Interviewer: The target is an AsnC/Lrp transcription regulator ligand-binding domain: MAANAYVLVNIEPAMTREVVDRLNSISGAAVREVLGPYDAVVELEAGTVEDITEIMRHRIRPINGVTNTVTCLWFTNSV

The starting design is an 82-residue minibinder: MSEEMREKLREMMVKVREMEKQGYSDEEIHDFIIKYFKEHEDVFGKFQMDGYDPENFTPEQRKQMVEPMKIIGEAFGLDKPQ

Predicted structure:
């Protein structure tokens, strides 16, 4: 059983490099910087939805320079 | 993410891009996306979004989902055929 999620992130412009480096250090995360109303998208994979929530709450949101996290779309494979 | 799941997302996003080119509204594209996830529950499992009930989207929510999905597709190369 696995869970996957996409998280849209706004980042303080002066801190983009530091934040992206911190996001890239998260196990199970793939980060892409984007143009438009968001600054990055994080693709997460973990064992459960609870693990995804823990990553968002304790690894992503506390990063200095993350100003917003919006729309956590996730899937729970029922196998 | 499994290769099967990634391929299904790509199929969906290619169709979303085509629907945009043909002039479909954001509400119509949103409804397609929801239907697609429901039709492929064997691959995706249950679909969830923060603050949204997949059975009851407001008109504003039906407009707001399309842009995030397009951003995700572009960021991870899911909006182009292989």
């Amino acid at each position: 059983m696995a869970a996957n999620a996409y998280v849209l992130v706004n980042i303080e412009p002066a801190m983009t490099r530091e934040v992206v480096d911190r996001l890239n250090s998260i196990s199970g995360a793939a980060v892409r910087e984007v143009l438009g109303p968001y600054d990055a998208v994080v693709e997460l994979e973990a064992g459960t939805v609870e693990d995804i929530t823990e990553i968002m709450r304790h690894r992503i949101r506390p990063i200095n320079g993350v100003t917003n996290t919006v729309t956590c779309l996730w899937f729970t494979n029922s196998v | 993410m499994s290769e099967e799941m990634r391929e299904k997302l790509r199929e969906m996003m290619v169709k979303v891009r085509e629907m945009e080119k043909q002039g479909y509204s954001d509400e119509e594209i949103h409804d397609f996306i929801i239907k697609y996830f429901k039709e492929h529950e064997d691959v995706f499992g249950k679909f969830q979004m923060d603050g949204y009930d997949p059975e009851n989207f407001t008109p504003e929510q039906r407009k707001q989902m399309v842009e995030p999905m397009k951003i995700i597709g572009e960021a991870f190369g899911l909006d182009k055929p292989q």

Where do they meet?

Designer: Mostly on the target's strands. A short binder strand pairs with the target strand around W74. Binder helix 3 covers target Y6, L8, A30, R32, V41 and E43, while the binder's N-terminal end reaches target N4, Y6, E43 and E45. All structures and outcomes here are computed predictions about the interface, not measurements. Mutations are always in the binder, and each step is compared with the parent, the best design so far.

Interviewer: Does the first step, I72F, A75I and F76M, gain or lose affinity?

Designer: It is predicted to lose a great deal. In the parent, these helix 3 residues rest on the target: I72 on Y6, A75 on R32 and V41, and F76 across Y6, A30, R32, V41 and E43. The variant cannot be placed reliably. Crowding at 72 and 75, or losing the ring at 76, could be responsible.

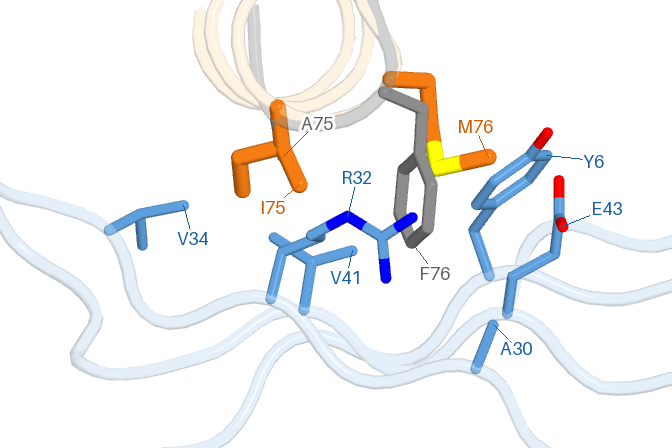
F76M and A75I overlaid on the parent's pose near target Y6, R32 and V41, with old side chains gray, new ones orange and target residues blue. Each close-up shows one of several predicted models, with close polar atoms joined by dashes; a bond that most other predictions lack is treated as absent in the text.

Interviewer: Would I72L with F76L lose grip?

Designer: Yes, the predicted grip loosens sharply, and no dependable pose emerges. Leucine keeps both positions hydrophobic, so shape may matter where they meet target Y6.

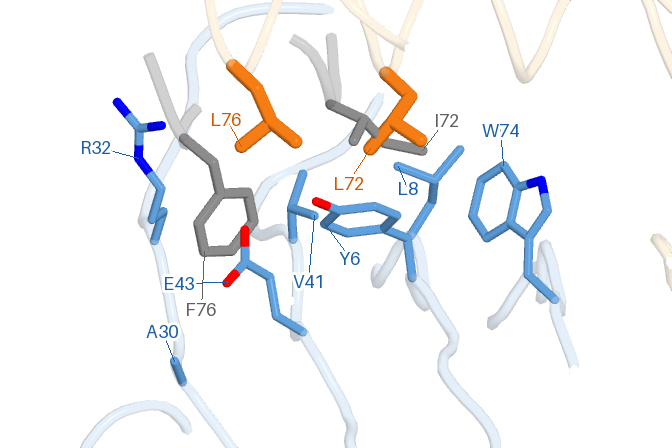
F76L and I72L with target Y6, L8 and V41.

Interviewer: Do D50Y and F76L make the binder less sticky?

Designer: Yes, far less in the prediction, with no trustworthy placement. Binder D50, just past the strand, only grazes target C72 and W74 in the parent. F76 has much more contact to lose, making it the likelier cause.

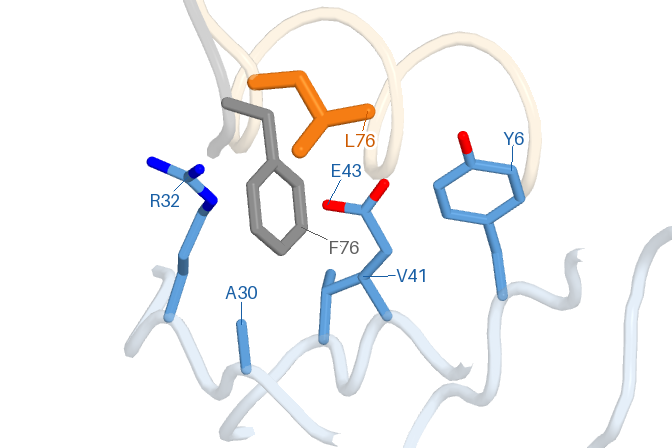
F76L among target Y6, A30, R32, V41 and E43.

Interviewer: Could D50V and F76I give a tighter hold?

Designer: No, the modelled hold is much looser and the pose uncertain. Branched isoleucine probably cannot cover the target patch from Y6 to E43 as a flat ring does, though D50V may contribute.

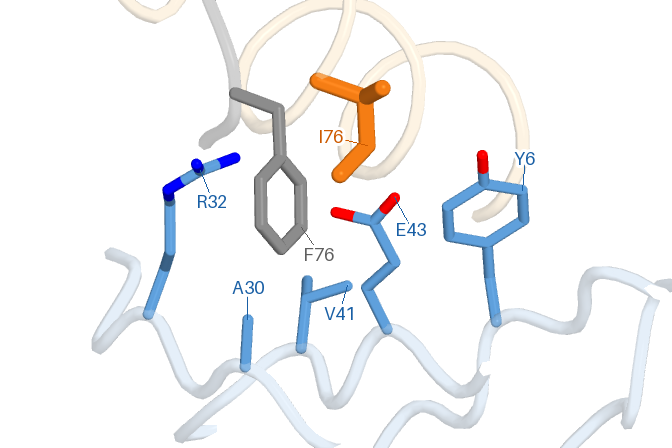
F76I beside target Y6, R32 and V41.

Interviewer: Do L9Y, F37I and F76D make it stick better?

Designer: No, predicted binding is far worse, with no credible complex. In the parent, L9 in helix 1 brushes target Y6 and F75, and F37 in helix 2 leans on target F75. Aspartate at 76 would bring negative charge near target E43 and hydrophobic V41, a plausible penalty.

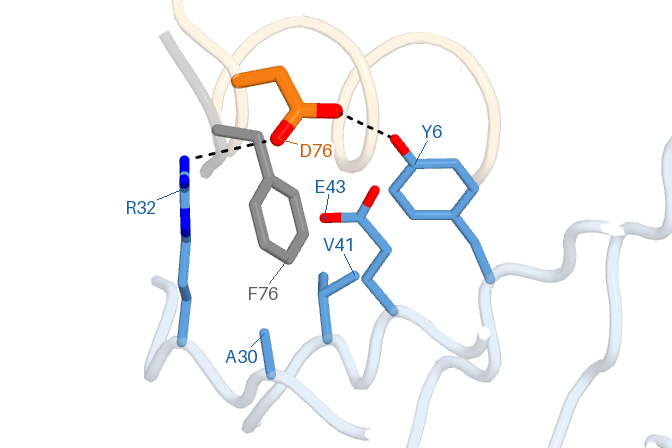
F76D near target R32, V41 and E43.

Interviewer: Is the D50L, F76Y, L78I variant a weaker or stronger partner?

Designer: Much weaker, the prediction suggests, and it has no settled pose. Binder L78, in a loop, only skims target Y6 in the parent. Tyrosine keeps the ring at 76, but its hydroxyl may fit poorly. The three effects cannot be separated.

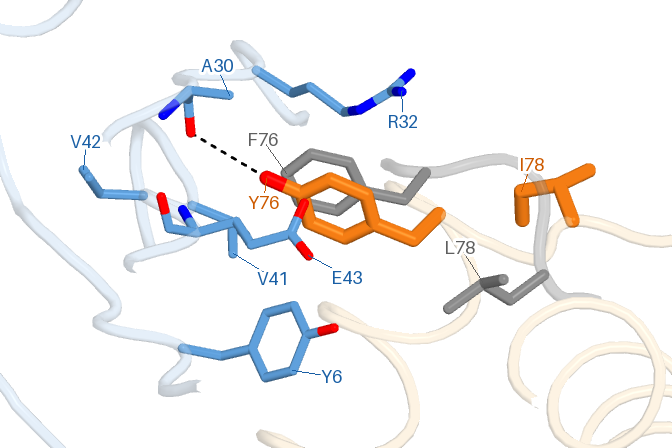
F76Y and L78I with target Y6, A30, V41 and E43.

Interviewer: Does Q48V with P54I gain or lose affinity?

Designer: It gains substantially in the prediction and becomes the parent. The strand pairing slips by one residue. Binder Q48 pairs its backbone with target W74, whereas V48 pairs with L73 and lies against L73 and F75. Binder K46 now pairs with target F75 instead of T76, binder F47 reaches target C72, and binder M5 meets target W74.

Valine favors strands and suits those hydrophobic neighbors, which may encourage the new register. Loop position 54 has no lasting target contact before or after, but an indirect effect remains possible.

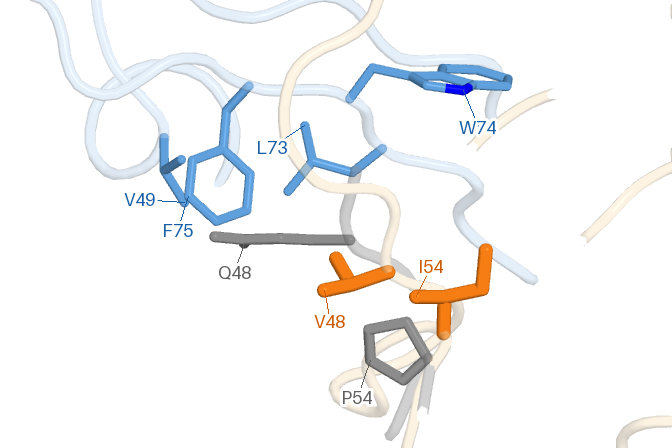
Q48V and P54I with target L73, W74 and F75.

Interviewer: Would K46G and I72M loosen the grip?

Designer: Yes, the computed grip is far looser, with no reliable pose. In the parent, K46 pairs with and rests against target F75, and I72 meets target Y6 and C72. Glycine may make the strand too flexible, and methionine may fit less snugly.

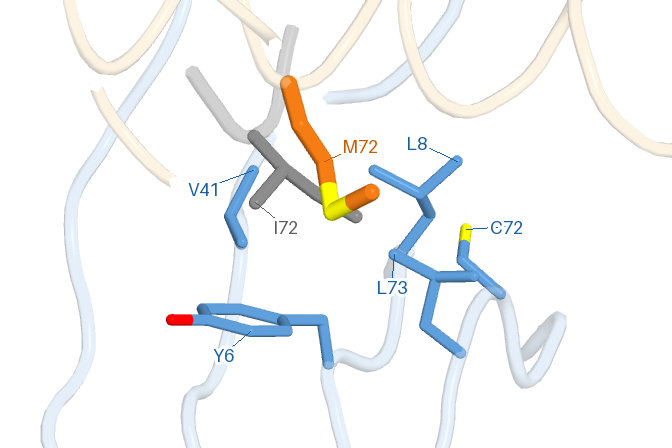
I72M beside target Y6, L8 and C72.

Interviewer: Is the binder less sticky with F37L and D50N?

Designer: No, it is predicted to be about equally sticky, so the parent stays. L37 touches target W74 as F37 does. Like D50, the similarly shaped N50 sits against target V70 and hydrogen-bonds to the backbone of T71, so the charge seems dispensable. New contacts, binder L9 with target Y6 and binder I72 with target L8, bring no clear benefit.

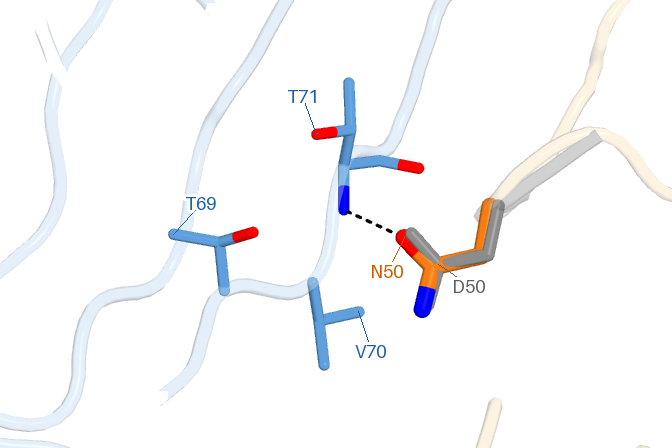
D50N with target T69, V70 and T71.

Interviewer: Could F44H and A75N tighten the hold?

Designer: No, a much looser hold is expected, and the placement is unresolved. The parent's loop residue F44 lies on target W74, and A75 tucks against target R32 and V41. Both replacements are more polar, and asparagine may also be too large.

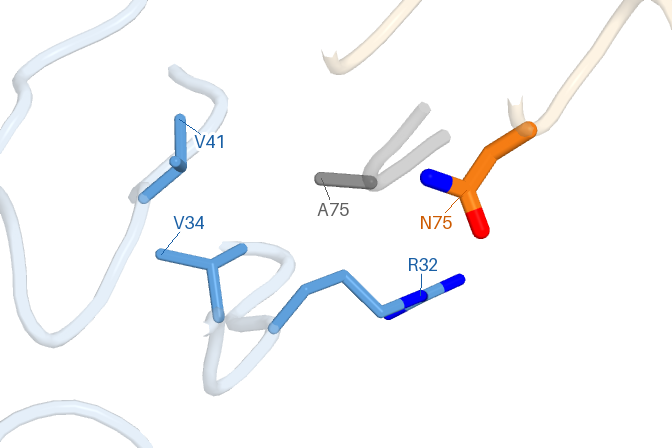
A75N overlaid on the parent's pose beside target R32, V34 and V41.

Interviewer: Do M5F and K46N improve binding?

Designer: Yes, predicted binding improves, and both are carried forward. In helix 1, F5 meets target N4 and W74 as methionine does, perhaps fitting the tryptophan better with its ring. N46 preserves the pairing and contact with target F75. Binder M1 also gains target E43, and binder L9 gains target Y6. Neither mutation can be credited alone.

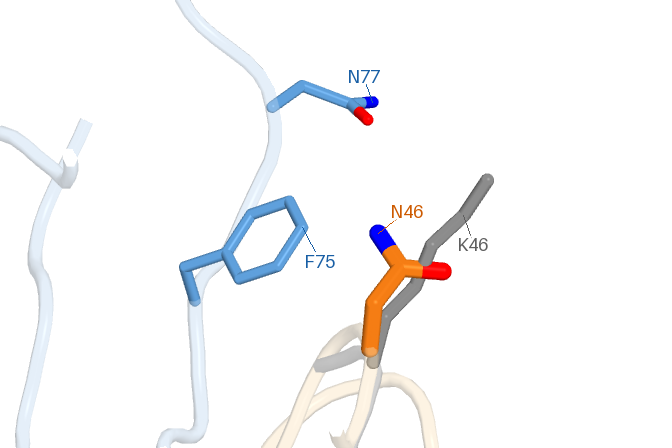
K46N near target F75 and N77.

Interviewer: Is the F37V, F47W variant a weaker or stronger partner?

Designer: Weaker, going by the prediction. The smaller V37 scarcely reaches target W74. On the strand, W47 keeps target W74 but loses C72, and binder M1 comes off target N4, Y6 and E43. Side-chain size around W74 seems to matter.

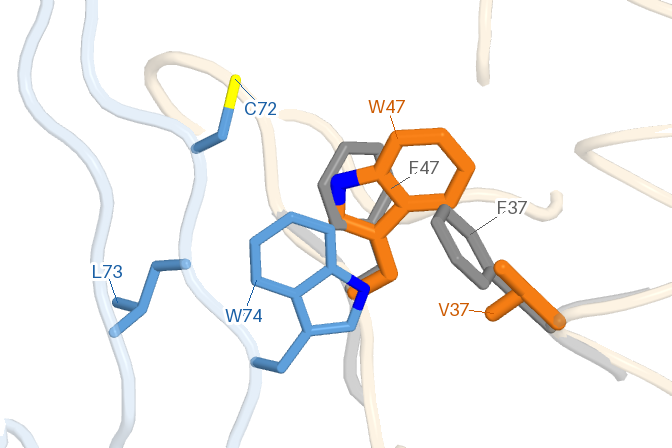
F47W and F37V with target C72, L73 and W74.

Interviewer: Do N46K, F47P and D50N gain or lose affinity?

Designer: They lose heavily in the prediction. Position 46 lets go of target F75, which pairs with binder F44 instead. P47 retains target W74 but not C72, and N50 keeps only its backbone pairing with target T71. Binder M69 also leaves target C72. Since K46 and N50 are tolerated in earlier steps, I suspect proline, which distorts strands.

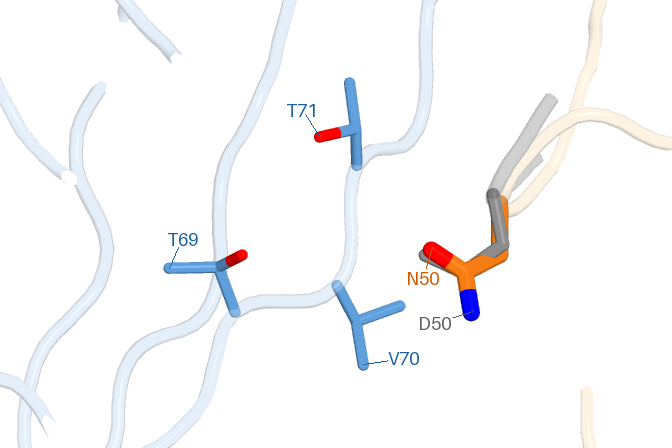
D50N beside target T69, V70 and T71.

Interviewer: Would L9Y, G45Y and F47M cost it grip?

Designer: Yes, a lot of predicted grip. Y9 loses leucine's contact with target Y6, and binder F5 moves from target N4 to Y6. M47 keeps target C72 but gives up W74. In the loop, Y45 settles on target F75, which glycine hardly reaches, but that apparently cannot compensate.

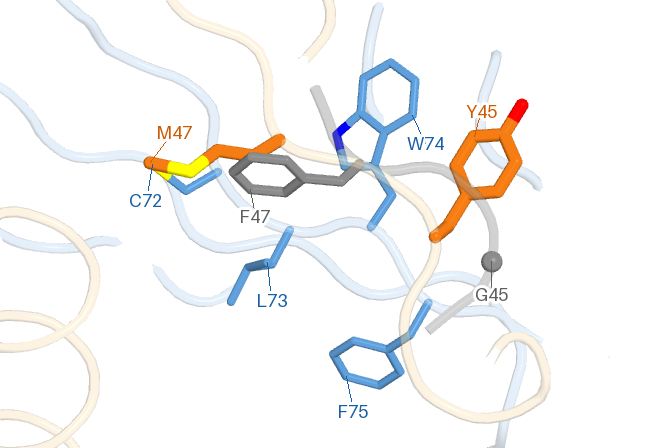
F47M and G45Y with target C72, W74 and F75, the old binder overlaid on the new pose.

Interviewer: Do M1H and F5L make it less sticky?

Designer: Yes, much less in the model, and the pose moves. M1 nestles against target N4, Y6 and E43 with a backbone hydrogen bond to E45, whereas H1 has no stable contact. L5 loses target W74 and only grazes N4. Binder F44 leaves target W74, and binder N46 leaves target F75. Binder S2 and R6 form new polar links to target E45, but these seem a poor substitute.

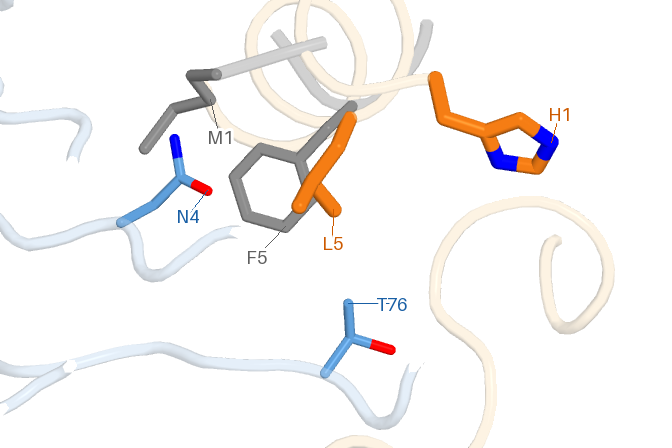
M1H and F5L with target N4 and T76, the old binder overlaid on the new pose.

Interviewer: Could F47L and F76Y give a tighter hold?

Designer: No, the predicted hold is far looser. L47 still meets target C72 and W74. Y76 adds hydrogen bonds to the backbone of target A30, V41 and E43, but stops nestling against A30, and binder A75 leaves target R32. The contacts explain little of so large a drop. Burying the hydroxyl may cost more than its bonds repay, or L47 may fit less well.

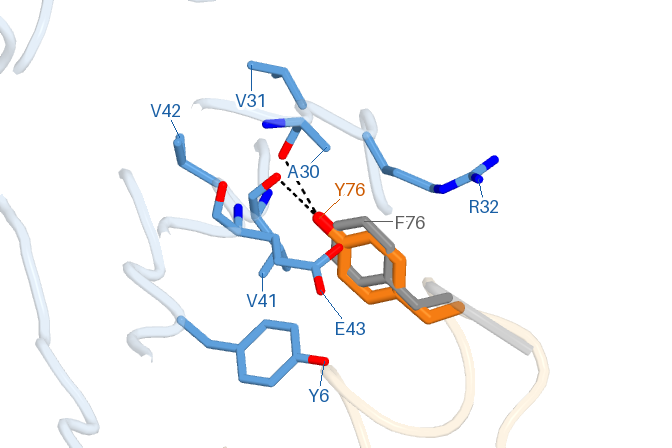
F76Y with target A30, R32, V41 and E43.

Interviewer: Do D50W and A75L make it stick better?

Designer: No, computed binding is far worse, with no convincing pose. The parent has compact residues at both spots, D50 against target V70 and T71, and A75 against target R32 and V41. Either bulky replacement could push the partners apart.

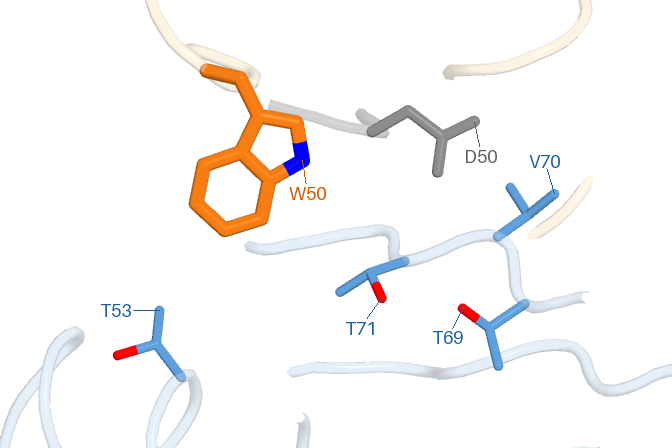
D50W overlaid on the parent's pose near target T69, V70 and T71.

Interviewer: Is the D50N, D53P, P68V variant a weaker or stronger partner?

Designer: Stronger, the prediction indicates, so it becomes the parent. In helix 3, V68 keeps proline's contact with target L8 and adds Y38. Binder Q64 gains a hydrogen bond to target Y38, and binder I72 reaches target L8, though binder M69 leaves target C72. N50 preserves its contacts, and loop position 53 stays clear of the target. Hydrophobic valine plausibly seats the helix better, but proline might also help by stiffening the loop.

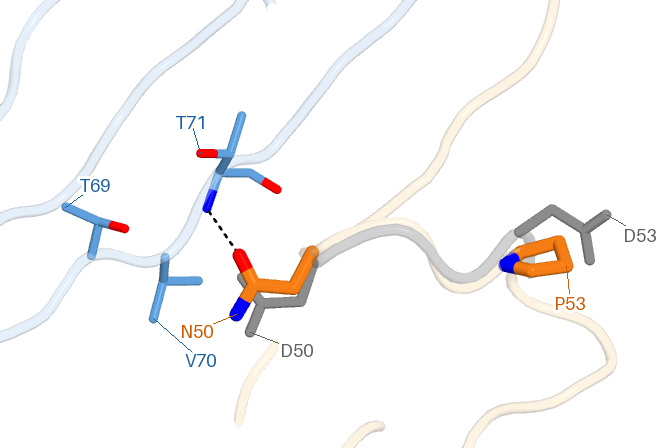
D50N and D53P with target T69, V70 and T71.

Interviewer: Do S2N, R6I and F76A gain or lose affinity?

Designer: They lose a great deal of predicted affinity. N2, like serine, only skims target E45. R6I removes helix 1's salt bridge to target E43, and A76 merely brushes target Y6 and R32, probably leaving the patch uncovered. Binder I71 also loses target V34. New contacts, binder V68 with target C72 and binder A75 with target R32, do not rescue it.

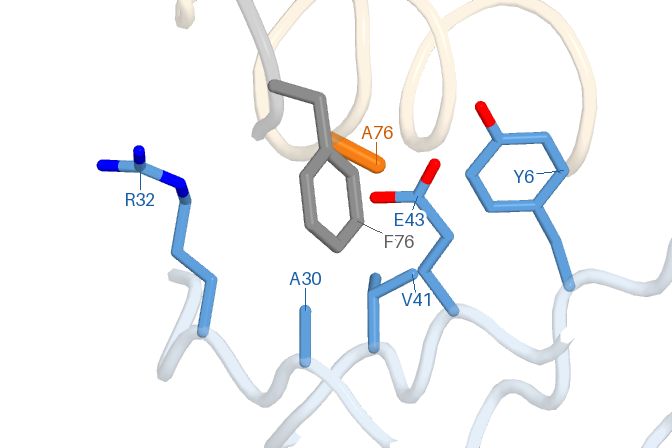
F76A among target Y6, A30, R32, V41 and E43.

Interviewer: Which design is best overall?

Designer: The one carrying M5F, K46N, Q48V, D50N, D53P, P54I and P68V. It has a confidently modelled interface and is predicted to bind far better than the start: MSEEFREKLREMMVKVREMEKQGYSDEEIHDFIIKYFKEHEDVFGNFVMNGYPIENFTPEQRKQMVEVMKIIGEAFGLDKPQ

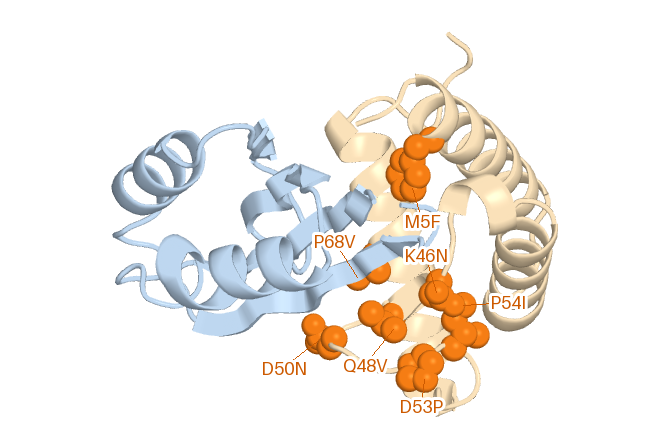
The final complex, target pale blue and binder pale orange, with side chains that differ from the start as orange spheres.

Interviewer: What does this target want from a binder?

Designer: The predictions favor binder residues 46 to 50 paired with target F75, L73 and T71, with valine at 48 and compact asparagine or aspartate at 50. They favor hydrophobic side chains around target W74: phenylalanine at binder 5, 44 and 47, and phenylalanine or leucine at 37. Binder M1 and L9 cover target Y6, and binder R6 supplies a positive charge for target E43.

On helix 3, they favor V68 and I71 against target L8 and Y38, I72 against target Y6, a small A75, and F76 across the patch around target V41. Every variant that replaces F76 fares far worse, though each carries other mutations too. The predictions argue against glycine or proline in the strand, bulk at 50 or 75, and trading close hydrophobic fit for extra polar bonds.